Client: How does a nanobody grip a patch where greasy leucines lie beside charged glutamates? The target is 2-amino-4-hydroxy-6-hydroxymethyldihydropteridine diphosphokinase from Pseudoxanthomonas.

Target sequence: MTTRRYVLLLGSSLESPQVLRLAAELLSAQGLVEATSRCVQGPSVSAGDARHFHNQALVLACGLSPDALVPWLKATEAELGRVPGQAQCVIDIDLACECDAHGIVLWRDDAKLRHPLFVSLMQEVLDQLRGQPGS

Starting nanobody, numbered sequentially: QVQLQESGGGLVQPGGSLRLSCAASGSVSSIFRRGWYRQAPGKQRELVAAIFNNGFTLYADSVKGRFTISRDNAKNTVYLQMNSLKPEDTAVYYCTAFLASPMKTYWGQGTQVTVSS

Here is the predicted structure of the unmutated complex.
Amino acid sequence: MTTRRYVLLLGSSLESPQVLRLAAELLSAQGLVEATSRCVQGPSVSAGDARHFHNQALVLACGLSPDALVPWLKATEAELGRVPGQAQCVIDIDLACECDAHGIVLWRDDAKLRHPLFVSLMQEVLDQLRGQPGS
Amino acid sequence: QVQLQESGGGLVQPGGSLRLSCAASGSVSSIFRRGWYRQAPGKQRELVAAIFNNGFTLYADSVKGRFTISRDNAKNTVYLQMNSLKPEDTAVYYCTAFLASPMKTYWGQGTQVTVSS
């Protein structure tokens, strides 16, 4: 079994950021959350969206490939209460990149990282991995 | 294994109230989220309310301000207080318990709520 590391971007437009902690707890059932960024609140990064979001990045270490991980992340969103078409975004969990144990990026999804906020959050968790002993 | 038993459904007039209960038995210490779904005839099942292990609650937009989910951990029971009931709330209501590891959802057998004059 090969351990892989993924940077995930979490977002919620709920007034309380508590759902981000619940998301991290549920993600921990699949693997290990090895790093977590600050939670940053601000206007949506999407043009035309008047909502405010809590945004946070984390690193999940697990054995899933990206092809298995993405559907599992969608199931995780649903179990956290995401319902399409509701006024608020209860939770979004996006796969932004894969890295090694030292925070070196192996590949990234540029579409998820267009806005500087998300690049900044990703870099924060990658930096945390550099400060830790390997395996 | 988790077993769930709903109670409290029935017939009520528009504007009325009902309180549903859902008792859990079995391996209850592992439950990450308790919740209520409903399904009206010919419609898809929809989430109504959820309460997570840390007490955080969520509601569907259609019931916010009218319904309240709560729990009594000593009795392993969750409640759905339904106020200001409307005919469109008519459905079979199912309680659920979701376990995170492994991810699994348990369902009750359902209780009928009918809002009609």

Consultant: It has to cover the hydrocarbon without stranding the charges. All structures and binding outcomes here are computed, not measured.

Client: Do the binder replacements Asn53Leu and Ser101Thr cost us binding?

Consultant: Yes, a large predicted loss, with no reliable pose. Asn53 in CDR2 hydrogen-bonds to target Glu25, which leucine's side chain cannot do. Ser101 in CDR3 only grazes target Ala29, but either replacement could be responsible.

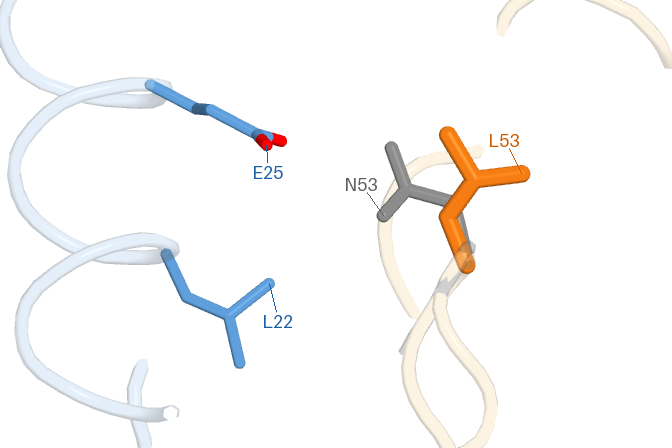
Asn53Leu near Leu22 and Glu25, with the old side chain gray, the new one orange and target residues blue. Each close-up shows one of several predicted models, with close polar atoms joined by dashes; the description keeps to bonds found in a majority of the models.

Client: Is the binder worse after Leu58Val and Thr105Ile?

Consultant: Yes, far worse in the model, which finds no convincing placement. Shorter valine may not reach target Val90 as CDR2's Leu58 does. Thr105 in CDR3 only brushes target Glu79.

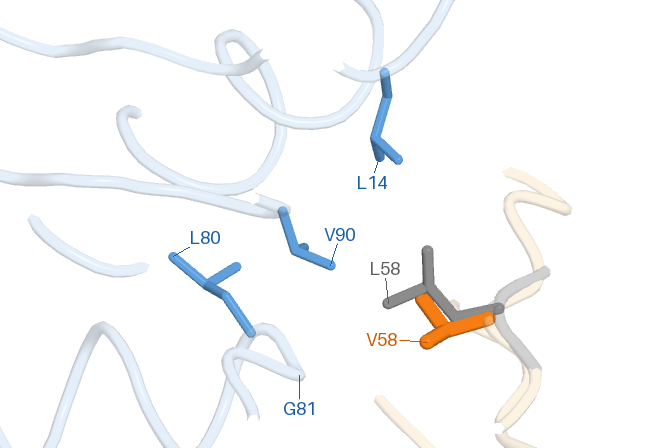
Leu58Val laid onto the earlier pose, near Leu14, Leu80 and Val90.

Client: If built, would Asn53Lys with Phe56Leu beat the baseline?

Consultant: Most likely, yes, and it becomes the baseline. Lys53 turns the hydrogen bond with target Glu25 into a salt bridge. Also in CDR2, Leu56 keeps target Leu22 while trading Leu14 and Gln18 for Val19. Charge pairing and a compact hydrophobic fit could both contribute.

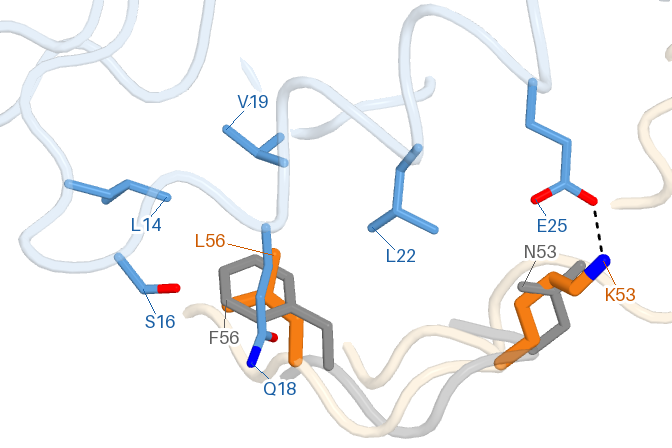
Asn53Lys and Phe56Leu near Val19, Leu22 and Glu25.

Client: Do Leu58Lys and Tyr59Phe tighten or loosen the modelled complex?

Consultant: They loosen it greatly, leaving no trustworthy pose. Lysine puts a charge where leucine rested against target Val90, probably a poor match. Neighboring Tyr59 had little contact with target Gln86.

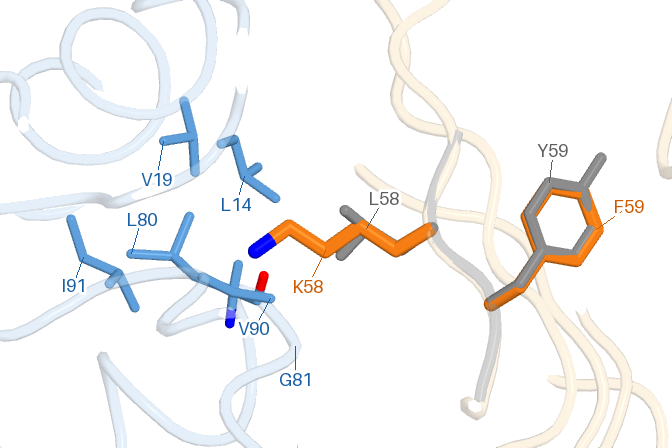
Leu58Lys and Tyr59Phe laid onto the earlier pose, near Leu14, Val90 and Ile91.

Client: Do Phe32Tyr and Ser101Ile enhance binding?

Consultant: No, predicted binding drops sharply and the pose is uncertain. Phe32 in CDR1 lies against target Leu22, Glu25 and Leu26, where an added hydroxyl may not fit. Isoleucine also adds bulk near target Ala29.

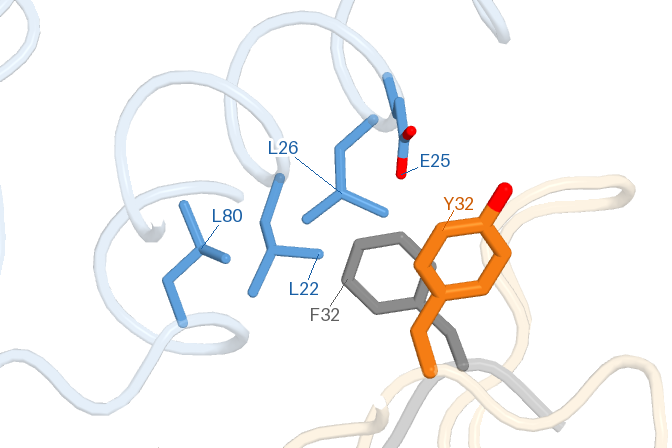
Phe32Tyr near Leu22, Glu25 and Leu26.

Client: Rank Phe52Tyr plus Ser101Thr against the baseline.

Consultant: The baseline is predicted to bind far more strongly. Yet Tyr52 in CDR2 retains phenylalanine's contacts with target Leu22 and Leu80 and adds a hydrogen bond to Leu80's backbone. Thr101 still skims target Ala29. These contacts don't explain the loss.

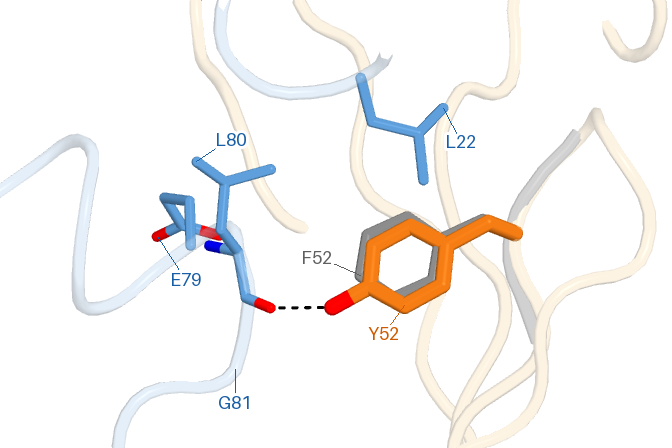
Phe52Tyr near Leu22 and Leu80.

Client: Do Arg33Lys and Met103Arg cost us anything?

Consultant: No, they gain predicted binding, and both join the baseline. In CDR1, Lys33 keeps the hydrogen bond to target Glu79's backbone but gives up the salt bridge. Arg103 in CDR3 now supplies one. Like methionine, it touches target Trp72 and Glu79, and it adds Leu26 and a hydrogen bond to Thr76. A long chain with a charged tip seems suited to this mixed surface, though its contribution isn't isolated.

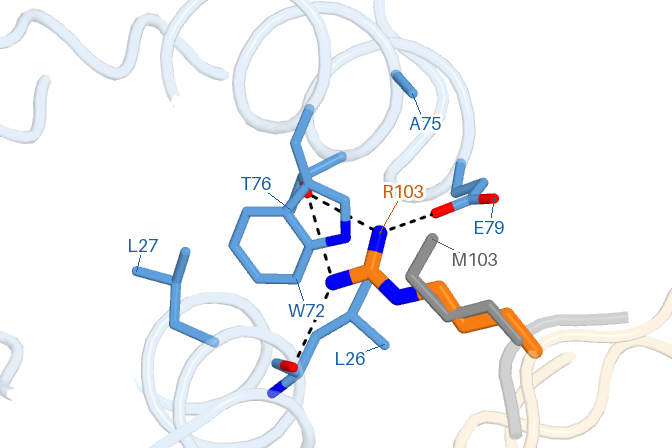
Met103Arg near Leu26, Trp72, Thr76 and Glu79.

Client: Is the binder worse after Leu56Tyr and Tyr59Leu?

Consultant: Yes, much worse by prediction. Tyr56 exchanges target Val19 for Leu14 and Gln18, resembling the original phenylalanine. Leu59 makes no lasting contact, and the binder's framework Asp61 loses hold of target Gln86, so the damage may extend beyond the ring.

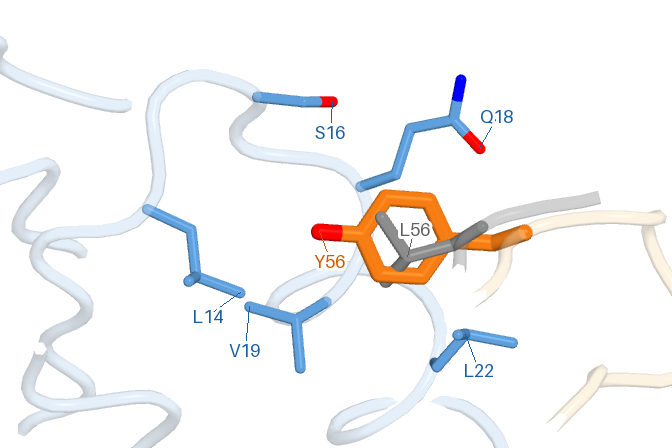
Leu56Tyr near Leu14, Gln18, Val19 and Leu22.

Client: Would Phe32Tyr with Arg103Val beat the baseline?

Consultant: Probably not; it is expected to fall far short, and no dependable pose emerges. Valine cannot reproduce arginine's bonds to target Thr76 and Glu79, and Tyr32 again brings a hydroxyl toward the target's leucines.

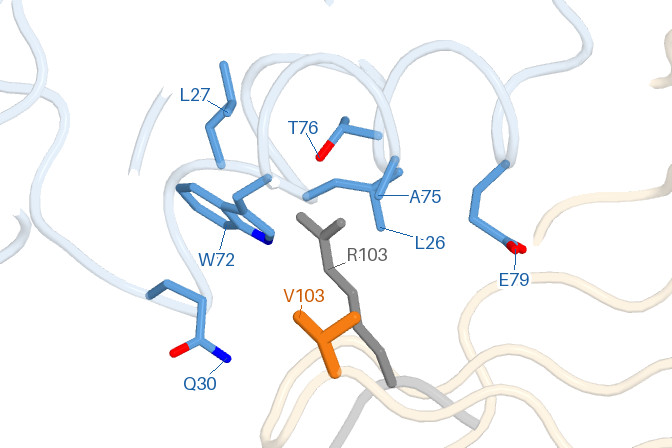
Arg103Val near Trp72, Thr76 and Glu79.

Client: Do Asn54Thr and Ala100Ser tighten or loosen the complex?

Consultant: Neither; modelled binding is about the same, so the baseline stays. CDR2's residue 54 swaps contact with target Leu22 for a hydrogen bond to Gln18, perhaps an even trade. Ser100 in CDR3, like alanine, hardly reaches target Leu26 and Ala29.

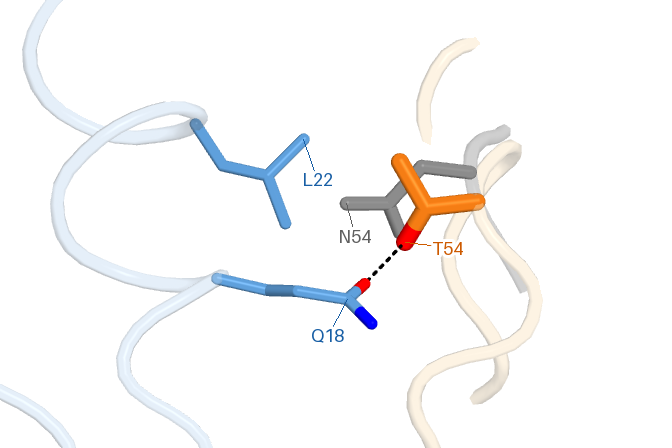
Asn54Thr near Gln18 and Leu22.

Client: Do Leu58Arg and Ser101Asp enhance binding?

Consultant: No, they greatly reduce it in the model. Asp101 settles against target Ala29, but Arg58 only grazes Leu14 and Val90. Framework Leu47 and Asp61 also lose target Val83 and Gln86, respectively, suggesting that the grip on this loop loosens.

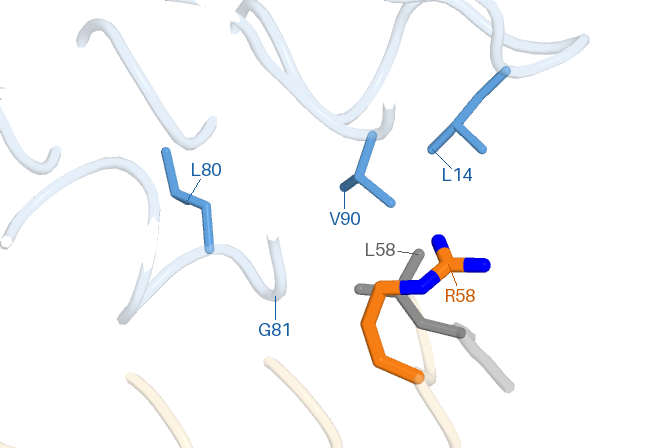
Leu58Arg near Leu14 and Val90.

Client: Which binds more strongly, the baseline or Lys53Tyr with Arg103Trp?

Consultant: They look equivalent in the predictions, so the baseline stands. Both salt bridges go, but Tyr53 hydrogen-bonds to target Glu25 and leans on Leu22, while Trp103 covers the same residues as arginine. Aromatic packing may compensate for the lost charges.

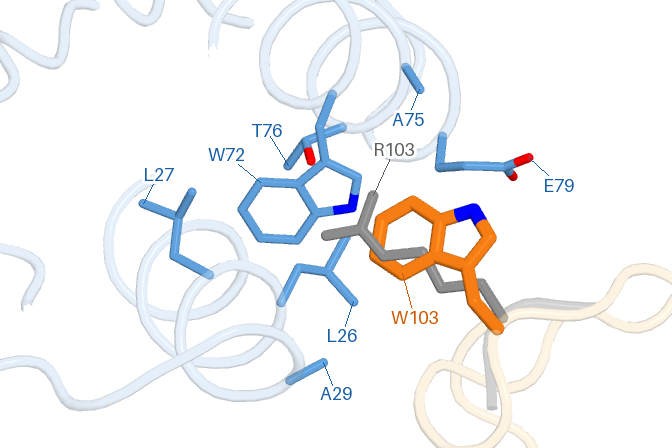
Arg103Trp near Leu26, Trp72, Thr76 and Glu79.

Client: Do Phe52Trp and Leu56Ile cost us binding?

Consultant: Yes, heavily in the model, with no credible pose. Both original residues press on target Leu22. A larger ring or a differently branched chain may disturb that fit despite remaining hydrophobic.

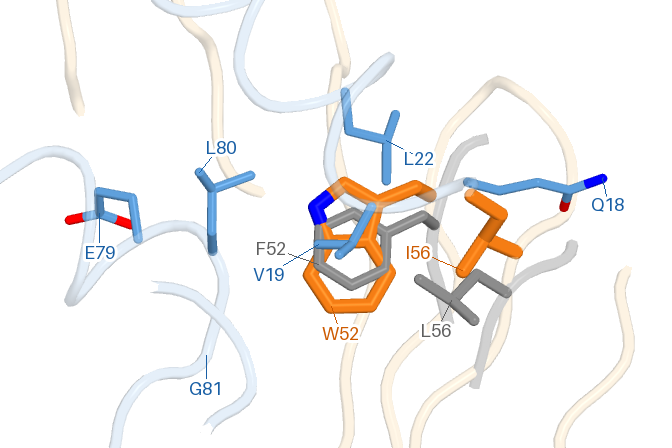
Phe52Trp and Leu56Ile near Val19, Leu22 and Leu80.

Client: Is the binder worse after Phe32Arg and Leu56Thr?

Consultant: Yes, it is predicted to bind worse, and the pose shifts. Arg32 leaves target Leu22, Glu25 and Leu26 for a salt bridge with Glu79. Thr56 keeps target Leu22 but loses Val19. Binder Tyr37 gains a hydrogen bond to target Gly81, while Lys53 loses its bridge to Glu25. The new polar contacts apparently don't repay these losses.

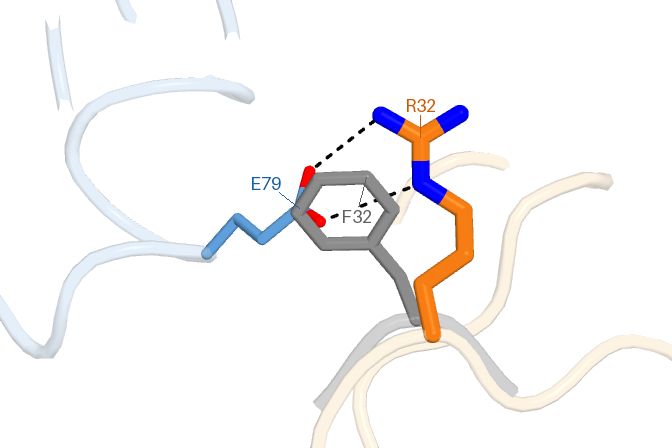
Phe32Arg near Glu79, with the old binder laid onto the new pose.

Client: Would Phe52Glu with Phe98Leu beat the baseline?

Consultant: Probably not; predicted binding is far weaker and the placement unresolved. Glutamate brings charge to a spot between target Leu22 and Leu80. Leucine removes the CDR3 ring that lay against target Leu26 and Glu79.

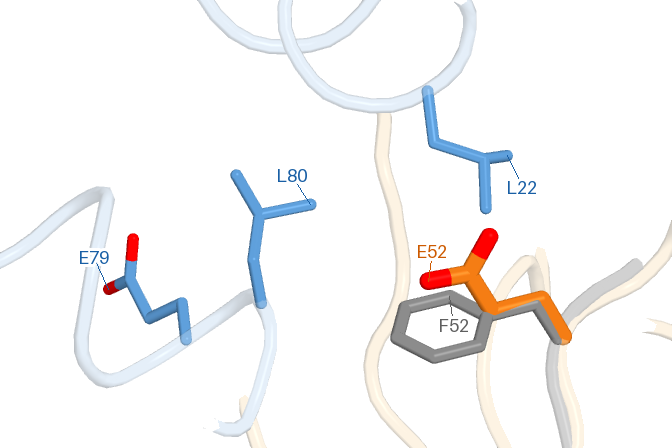
Phe52Glu laid onto the earlier pose, near Leu22, Glu79 and Leu80.

Client: Do Phe98Met and Arg103Asp tighten or loosen the complex?

Consultant: They loosen it severely in the model, which settles on no firm pose. Aspartate probably repels target Glu79, arginine's former partner, and flexible methionine may cover target Leu26 less well than a ring.

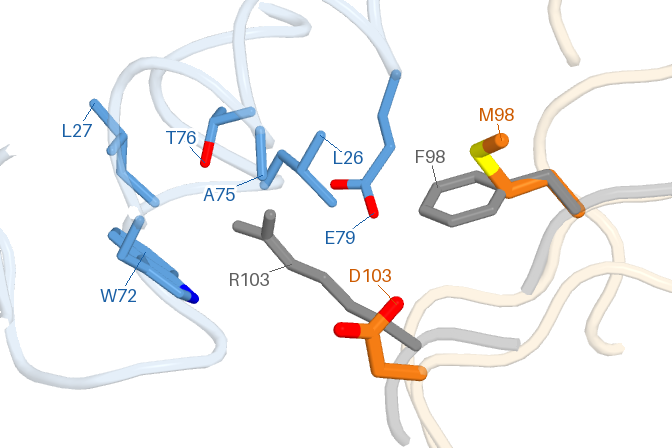
Phe98Met and Arg103Asp laid onto the earlier pose, near Leu26, Trp72 and Glu79.

Client: Which design is best overall?

Consultant: The one carrying Arg33Lys, Asn53Lys, Phe56Leu and Met103Arg. It is predicted to bind far better than the starting nanobody, and the model is confident in its interface.

Final sequence: QVQLQESGGGLVQPGGSLRLSCAASGSVSSIFKRGWYRQAPGKQRELVAAIFKNGLTLYADSVKGRFTISRDNAKNTVYLQMNSLKPEDTAVYYCTAFLASPRKTYWGQGTQVTVSS

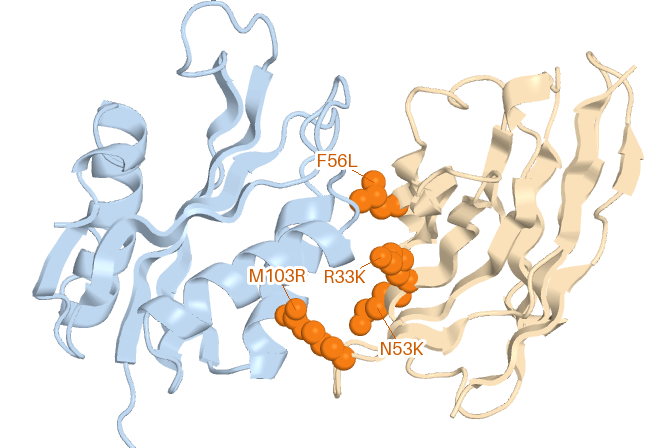
The final complex, with the target pale blue, the binder pale orange and side chains that differ from the start as orange spheres.

Client: So what does this target want from a binder?

Consultant: The predictions favor a hydrophobic core with polar partners for the glutamates. The binder's Phe32, Phe52, Leu56 and Phe98 cover target Val19, Leu22, Leu26 and Leu80. Leu47, Leu58 and Asp61 hold the target loop from Gly81 to Val90.

Target Glu25 is best served by a hydrogen-bond donor at binder position 53, and the Trp72 to Glu79 patch by a large side chain at 103. Lysine and arginine fill those roles, with tyrosine and tryptophan together doing about as well. Lys33 bonds to target Glu79's backbone, and binder positions 54 and 100 tolerate small polar residues.

The predictions argue against charge at binder positions 32, 52 and 58, a short or acidic residue at 103, and even modest changes to the core phenylalanines. Every replacement comes paired with another, so each single-position preference remains an inference.